Client: The target is a DUF2283 domain-containing protein from Sphingobacteriales: MTESVIYHLETEDGVRSIKIKPINEVLPNGDHYATGIFDLSEGDVGLGQVIFDILTDEWEYNGVGELTQDQLFEIVSYIHKHKRDGE

The starting antibody Fv is: VH: QVQLVQSGPEVKKPGASVKVSCKASGYTFTGSSISWVRQAPGQGLEWLGWIFLYNGNANYAQKFQGRVTMTTDTSTSTASMELRSLRSDDTAVYYCARQVYGFAPPDRDDPVSYLDPWGQGTLVTVSS VL: DIQMTQSPVSLSASVGDRVTITCRASQSIRNYLNWYQQKPGRAPKLLIYYASNLHTGGPSRFSGRGSETEFSLTISSLQPEDFATYYCQQYYNYPLTFGQGTKLEIK

The two are predicted to dock like this:
């Protein structure tokens, strides 16, 4: 996943549109480096970051308050499948 | 190996505050989140919240919202939990534990989360 | 809050017995359930995660099963070191909650 994606999260209260933005660094030589960090937002509201360890597929989440665990895990599952699709 | 070492036992009076520390060693990227759980004498386990070690973002159980503050010191890999306005029913062993996030084998399609390892516990006694 | 109800509260058994402990959630939690073992005076220790996955290095006599609202932990042939209190724990939503515990005692 190299571009921002809108994930449509179905909830009891309707559909939430969650923007998933991959964070890349630009190396001194101009090459792009995927950090394993994904920013989550809903409109202008930040929802925190999902952070993957590229060596182990373990992950962390640093957001507060606005996603239920089930919603977070659904988003993480989506990112996990699409960051390494066709493994 | 990740190890969590907690501060020593505390005795407090009602209305006081207590701060329990938890120092992580052997820490990897995946062990950057710390949960706090307590156990009253002869009772079960109760989760207080968690903190992301490297930026201090925290999530508190609603029951403790307003009474608990969790902080980090990244230079020493230490998480701390402060519980204010202590009551006698806050007497418990307080544990820190690493909150692990991963994916379930064999397919590794489904997110998992669990507490491993746990610190040794810190007894906090609140008495008149 | 999601309530986790364990049964039995305590259980007496002999070495070599097959033991089953149950855990029920007040709502569906999918497979988002862990089991912990706690010996007296010790911190809890992860035993099973994601309902059925034995933690690395755990004894193969332990198994977990279930989904949604009904879960169980089975010890196929009880050993002396298995006498402890067992807790289930859900992580479907915050707050993280534990069952009341099942104390397994020697008969």
């Amino acid at each position: 996943m190299t571009e921002s994606v809108i994930y449509h999260l179905e909830t009891e209260d309707g559909v939430r549109s969650i923007k998933i933005k991959p964070i890349n660094e630009v190396l001194p030589n101009g090459d792009h480096y995927a950090t394993g960090i994904f920013d989550l937002s809903e409109g202008d509201v930040g929802l925190g970051q999902v952070i993957f360890d590229i060596l182990t597929d373990e992950w962390e989440y640093n957001g507060v308050g606005e996603l239920t665990q089930d919603q977070l895990f659904e988003i993480v599952s989506y990112i996990h499948k699409h960051k390494r699709d066709g493994e | 190996q990740v190890q969590l070492v907690q501060s020593g036992p505390e005795v407090k009076k009602p209305g006081a505050s207590v701060k329990v520390s938890c120092k992580a060693s052997g820490y990897t990227f995946t062990g950057s989140s710390i949960s706090w759980v307590r156990q009253a004498p002869g009772q079960g386990l109760e989760w207080l919240g968690w903190i992301f070690l490297y930026n201090g973002n925290a999530n508190y159980a609603q029951k403790f919202q307003g009474r608990v503050t969790m902080t980090t010191d990244t230079s020493t890999s230490t998480a701390s939990m402060e519980l204010r306005s202590l009551r006698s029913d806050d007497t418990a062993v307080y544990y820190c534990a690493r909150q692990v996030y991963g994916f379930a084998p064999p397919d590794r399609d489904d997110p998992v989360s669990y507490l491993d390892p746990w610190g040794q516990g810190t007894l906090v006694t609140v008495s008149s | 809050d999601i309530q986790m109800t364990q049964s039995p509260v305590s259980l007496s058994a002999s070495v070599g017995d097959r033991v089953t402990i149950t855990c029920r959630a007040s709502q569906s939690i999918r497979n988002y359930l862990n089991w912990y073992q706690q010996k007296p005076g010790r911190a809890p220790k992860l035993l099973i995660y994601y309902a059925s996955n034995l933690h690395t290095g755990g004894p193969s006599r332990f198994s977990g099963r279930g989904s949604e609202t009904e879960f169980s932990l089975t010890i196929s042939s009880l050993q002396p070191e298995d006498f402890a209190t067992y807790y289930c724990q859900q992580y479907y939503n915050y707050p993280l909650t534990f069952g009341q515990g099942t104390k397994l005692e020697i008969k």

Consultant: Every structure and outcome here is a prediction, and none rests on a binding measurement.

Client: Numbering each chain sequentially, what do VH G31R and VH R108S do?

Consultant: VH G31 grazes target E60, and VH R108 makes a backbone hydrogen bond to target H80. The mutant comes out ahead in the prediction and becomes the incumbent. Both new residues make only marginal contact, but VH D109 gains a hydrogen bond to target H80 and a salt bridge with R84. Target D70 trades a salt bridge with VL R30 for a hydrogen bond with VL N93. The benefit may be indirect, and neither mutation can claim it alone.

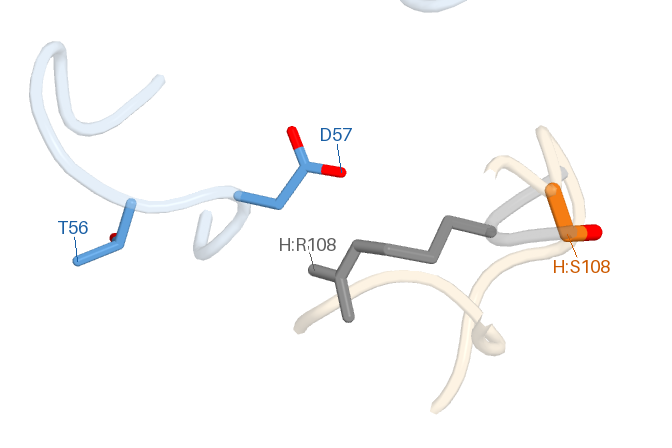
VH R108S with target T56 and D57, showing the old side chain in gray, the new one in orange and target residues in blue. These views use one predicted model apiece and draw its polar contacts as dashes; the description keeps to bonds found in a majority of the models.

Client: What about VH N57R with VL L96M?

Consultant: VH N57 rests against target V64, while VL L96 skims target Q69. The modelled interaction gets weaker, so the incumbent stays. The arginine contacts V64 and hydrogen-bonds to the target's N62 backbone, while the methionine finds no lasting contact. These contacts don't readily explain the decline.

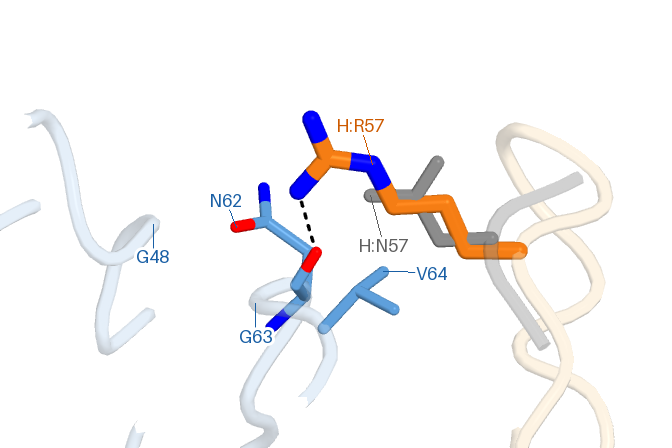
VH N57R beside target N62, G63 and V64.

Client: And VH Y101W with VL Y32S?

Consultant: VH Y101 pairs backbone to backbone with target W59 and lies against W59 and E60; VL Y32 touches target F73. The prediction is about level, and neither mutation is kept. Tryptophan retains the backbone bond and also reaches target Q69 and F73, but the serine loses F73 and VL Y94 loses Q69. Gains and losses may cancel.

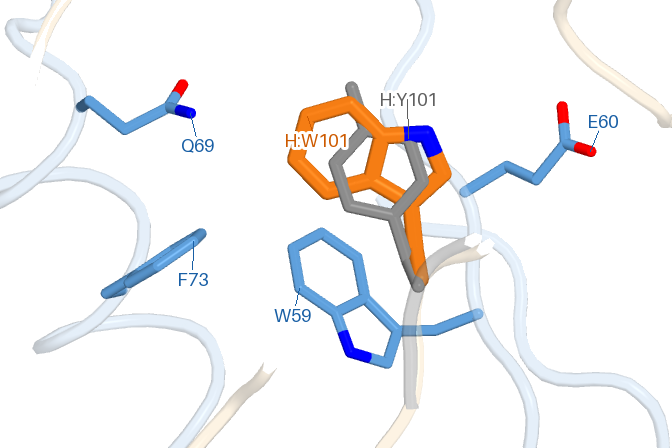
VH Y101W with target W59, E60, Q69 and F73.

Client: How do VH R31Y and VH S113P fare?

Consultant: VH R31 lightly touches target I51 and E60, as VH S113 does target F73. This mutant comes out far behind in the prediction and is dropped. Its placement on the target is too uncertain to describe contacts. Proline might distort CDR-H3, but either mutation could be responsible.

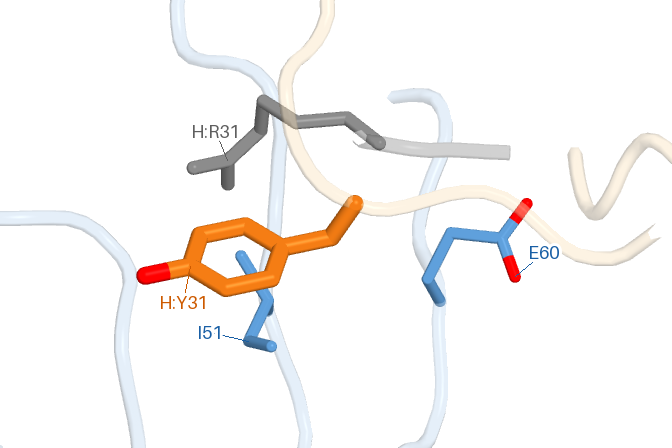
VH R31Y with target I51 and E60.

Client: What does VH S32R do alone?

Consultant: This CDR-H1 serine only just reaches target E60. The mutant is expected to be a stronger binder and takes over as incumbent. Arginine forms salt bridges with target E58 and E60, so its length and positive charge probably suit this acidic strand.

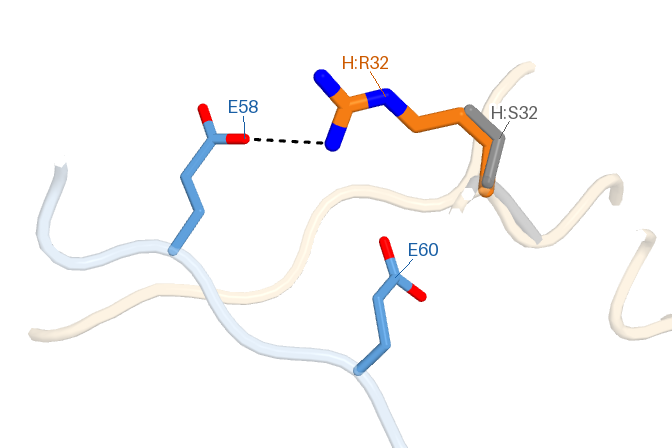
VH S32R beside target E58 and E60.

Client: What happens with VH N59R and VL Y94K?

Consultant: VH N59 brushes target V64 and G65; VL Y94 lies against target Q69 and hydrogen-bonds to it. The modelled interaction gets stronger, and both mutations are carried forward. Yet the arginine merely grazes target L67, and the lysine touches Q69 without the hydrogen bond. Added positive charge may suit this acidic target, but the contacts themselves offer no explanation.

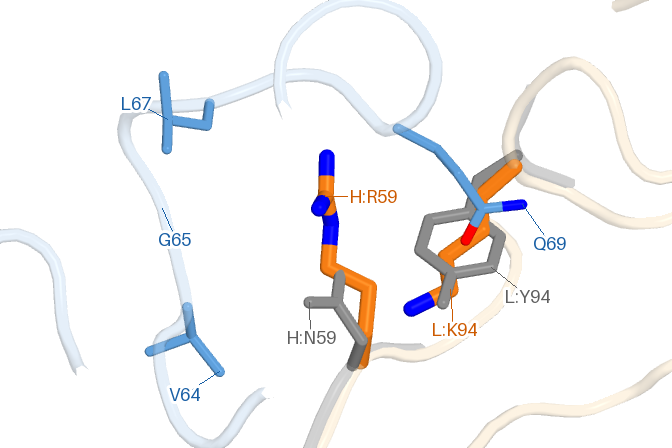
VH N59R and VL Y94K with target V64, G65, L67 and Q69.

Client: How about VH Y101L plus VH D109A?

Consultant: VH Y101 sits against target W59. VH D109 hydrogen-bonds to target H80, touches K81 and makes a backbone bond to S77. The pair falls behind the incumbent in the prediction. Leucine preserves the backbone pairing with W59, and alanine keeps S77 and K81 but loses the H80 bond. That loss is a plausible cause, though this mutant doesn't isolate it.

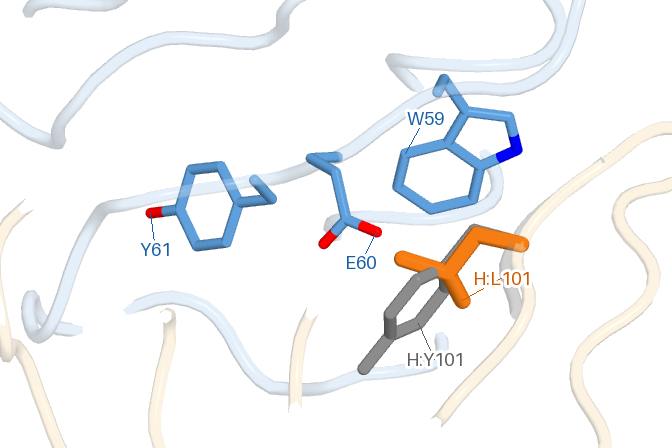
VH Y101L near target W59, E60 and Y61.

Client: And VL N93G with the reversion VL K94Y?

Consultant: In CDR-L3, VL N93 hydrogen-bonds to the backbones of target Q69 and D70 and to the D70 side chain; VL K94 touches Q69. A weaker binder is expected, so the incumbent stands. Tyrosine regains its bond to Q69, but glycine loses the asparagine's whole network. Either that or the lost positive charge could matter.

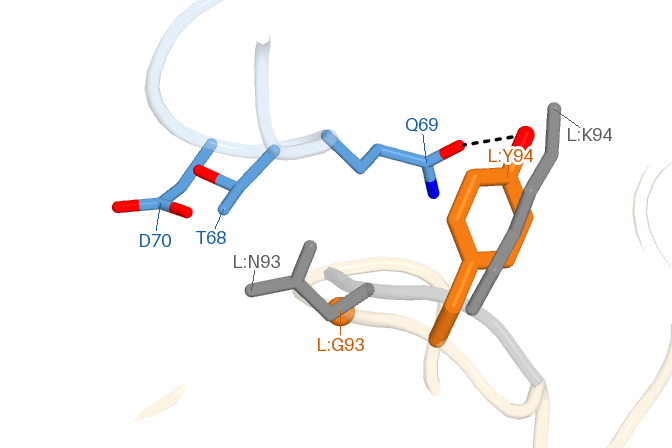
VL N93G and VL K94Y with target T68, Q69 and D70.

Client: What of VH F52N with VL N93M?

Consultant: VH F52 leans on target E60 and N62, and VL N93 has the bonds just described. The modelled interaction is essentially unchanged, and the incumbent remains. Methionine gives up those bonds, while VH N52 gains one to the target's Y61 backbone and VL K94 gains one to target Q69. These may compensate, suggesting that the VL N93 network is replaceable.

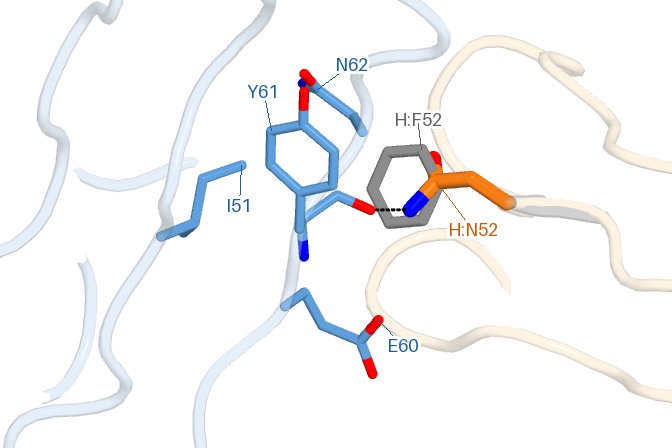
VH F52N among target I51, E60, Y61 and N62.

Client: What does VH D109R change?

Consultant: The aspartate meets the target helix at S77, H80 and K81. The mutant comes out behind in the prediction and is set aside. Arginine keeps only the backbone bond to S77. A positive side chain probably fits poorly beside target K81, and, like alanine, it loses the H80 bond.

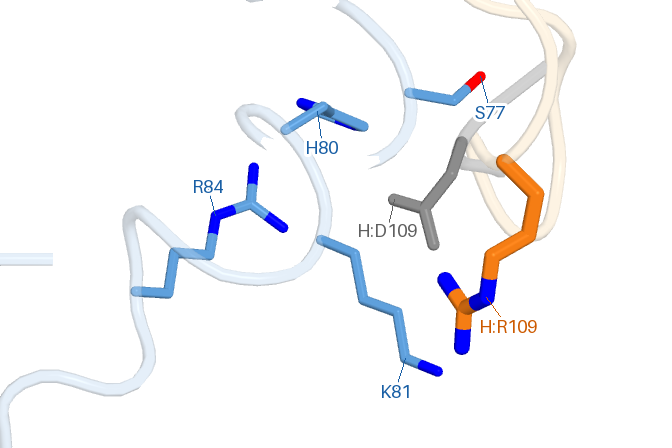
VH D109R with target S77, H80, K81 and R84.

Client: And VH Y101K together with VL Y91L?

Consultant: VH Y101 pairs with target W59; VL Y91 rests on target F73 and makes a backbone bond to Q69. The modelled interaction gets much weaker, and neither mutation is kept. Both backbone bonds survive, and lysine adds a salt bridge with target E60. However, leucine loses F73, and VL N93 loses some contact with target D70. Disruption around CDR-L3 may outweigh the new salt bridge.

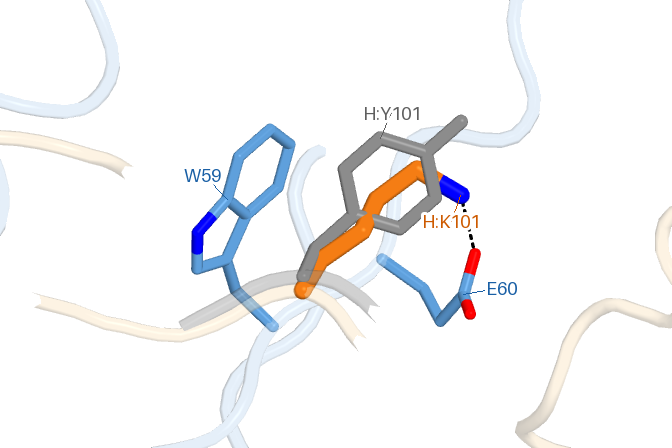
VH Y101K beside target W59 and E60.

Client: How does VH F103Y fare?

Consultant: This CDR-H3 phenylalanine nestles among the target's F52, W59, V76 and H80. The mutant is expected to be a much weaker binder than the incumbent. Tyrosine retains those neighbors, adds target D57 and hydrogen-bonds to the V76 backbone, so lost contacts are no explanation. Burying a hydroxyl in this largely hydrophobic pocket may cost more than the bond repays.

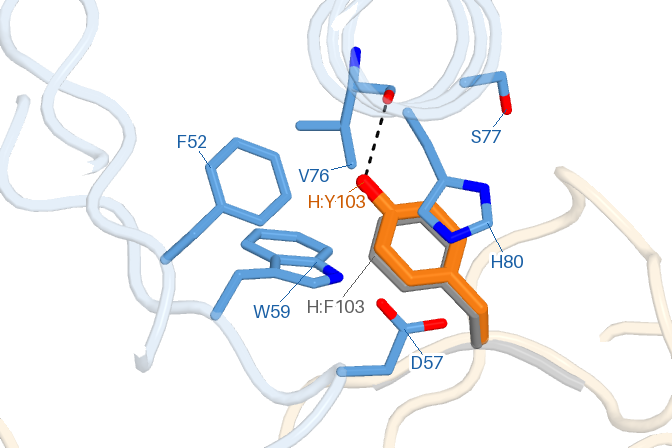
VH F103Y among target F52, D57, W59, V76 and H80.

Client: What about VH R31K with VH Y101N?

Consultant: VH R31 skims target I37, I51 and E60, while VH Y101 lies along target W59. The mutant comes out roughly even in the prediction, leaving the incumbent in place. Lysine just brushes E60; asparagine keeps the W59 contacts and adds a bond to its backbone. The backbone pairing seems to matter more here than the aromatic ring.

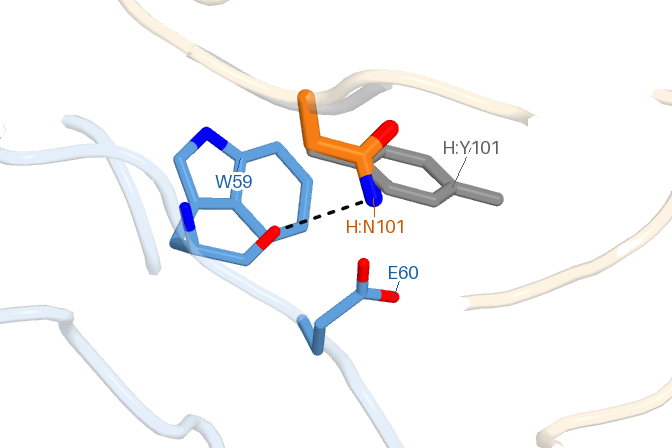
VH Y101N with target W59 and E60.

Client: And VL Y91H by itself?

Consultant: The tyrosine contacts target F73 and, through a backbone bond, Q69. The prediction puts this mutant far behind the incumbent. Histidine keeps both contacts, but VL N93 again loses part of its hold on target D70. The larger tyrosine ring may cover F73 better and help position CDR-L3.

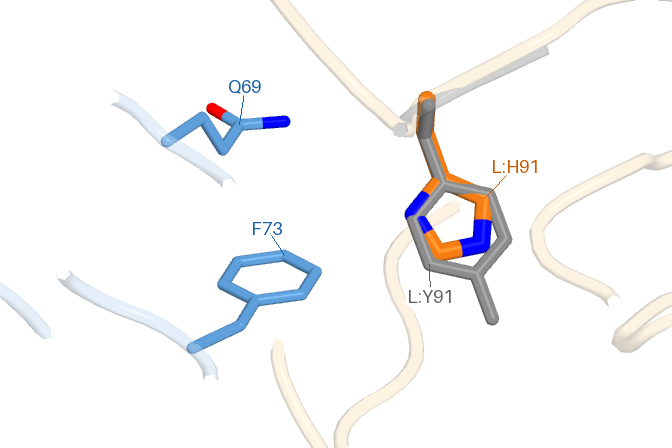
VL Y91H beside target Q69 and F73.

Client: What do VH S33N and VL Y91L do?

Consultant: VH S33 hydrogen-bonds to target E60, and VL Y91 meets target Q69 and F73. The modelled interaction gets far weaker, so both mutations are discarded. The new asparagine has no stable contact. Leucine keeps Q69 and, this time, F73, but VL N93 loses its hydrogen bonds. Either mutation may contribute, though every replacement of VL Y91 comes with a loosened VL N93.

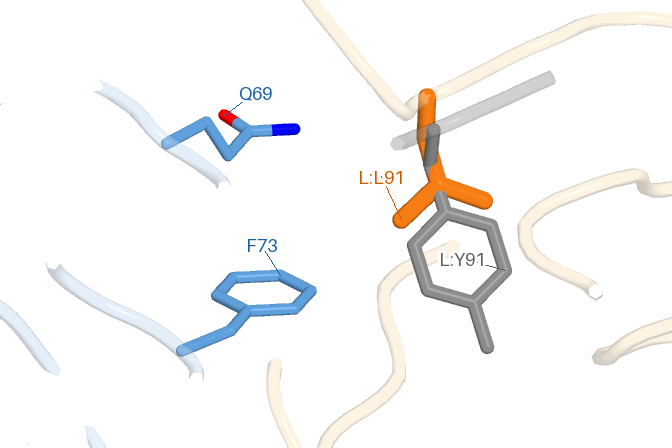
VL Y91L with target Q69 and F73.

Client: Which design is best overall?

Consultant: The incumbent carrying VH G31R, S32R, N59R and R108S with VL Y94K, which comes out far ahead of the start in the prediction: VH: QVQLVQSGPEVKKPGASVKVSCKASGYTFTRRSISWVRQAPGQGLEWLGWIFLYNGNARYAQKFQGRVTMTTDTSTSTASMELRSLRSDDTAVYYCARQVYGFAPPDSDDPVSYLDPWGQGTLVTVSS VL: DIQMTQSPVSLSASVGDRVTITCRASQSIRNYLNWYQQKPGRAPKLLIYYASNLHTGGPSRFSGRGSETEFSLTISSLQPEDFATYYCQQYYNKPLTFGQGTKLEIK

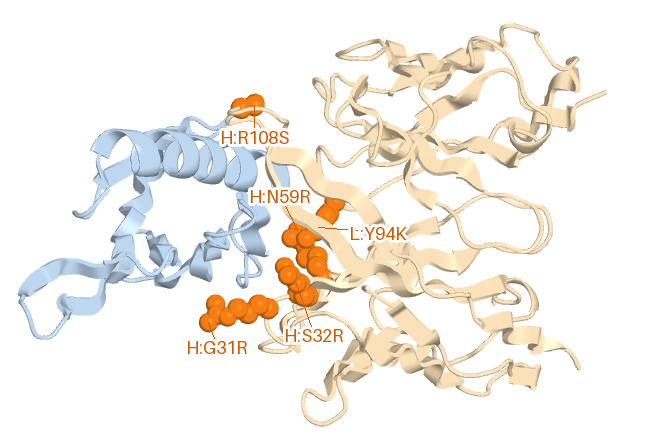
The whole final complex, with the target pale blue, the binder pale orange and side chains that differ from the start as orange spheres.

Client: So what does this target want from a binder?

Consultant: The predictions favor phenylalanine at VH 103, in the pocket around target W59 and V76, and tyrosine at VL 91 against target F73, which VL Y32 and VH P111 also touch. Along the target's acidic strand, they favor arginine at VH 32 near E58, and possibly a small hydrogen-bonding serine at VH 33 for E60. VH 101 supplies backbone pairing with target W59, and its side chain appears more negotiable. Aspartate at VH 109 suits target H80 and K81, while VL N93 offers useful but apparently replaceable bonds to target Q69 and D70.

The predictions argue against even conservative changes such as VH F103Y or VL Y91H, and against adding positive charge indiscriminately: arginine helps at VH 32 but hurts at VH 109, beside the target's basic patch.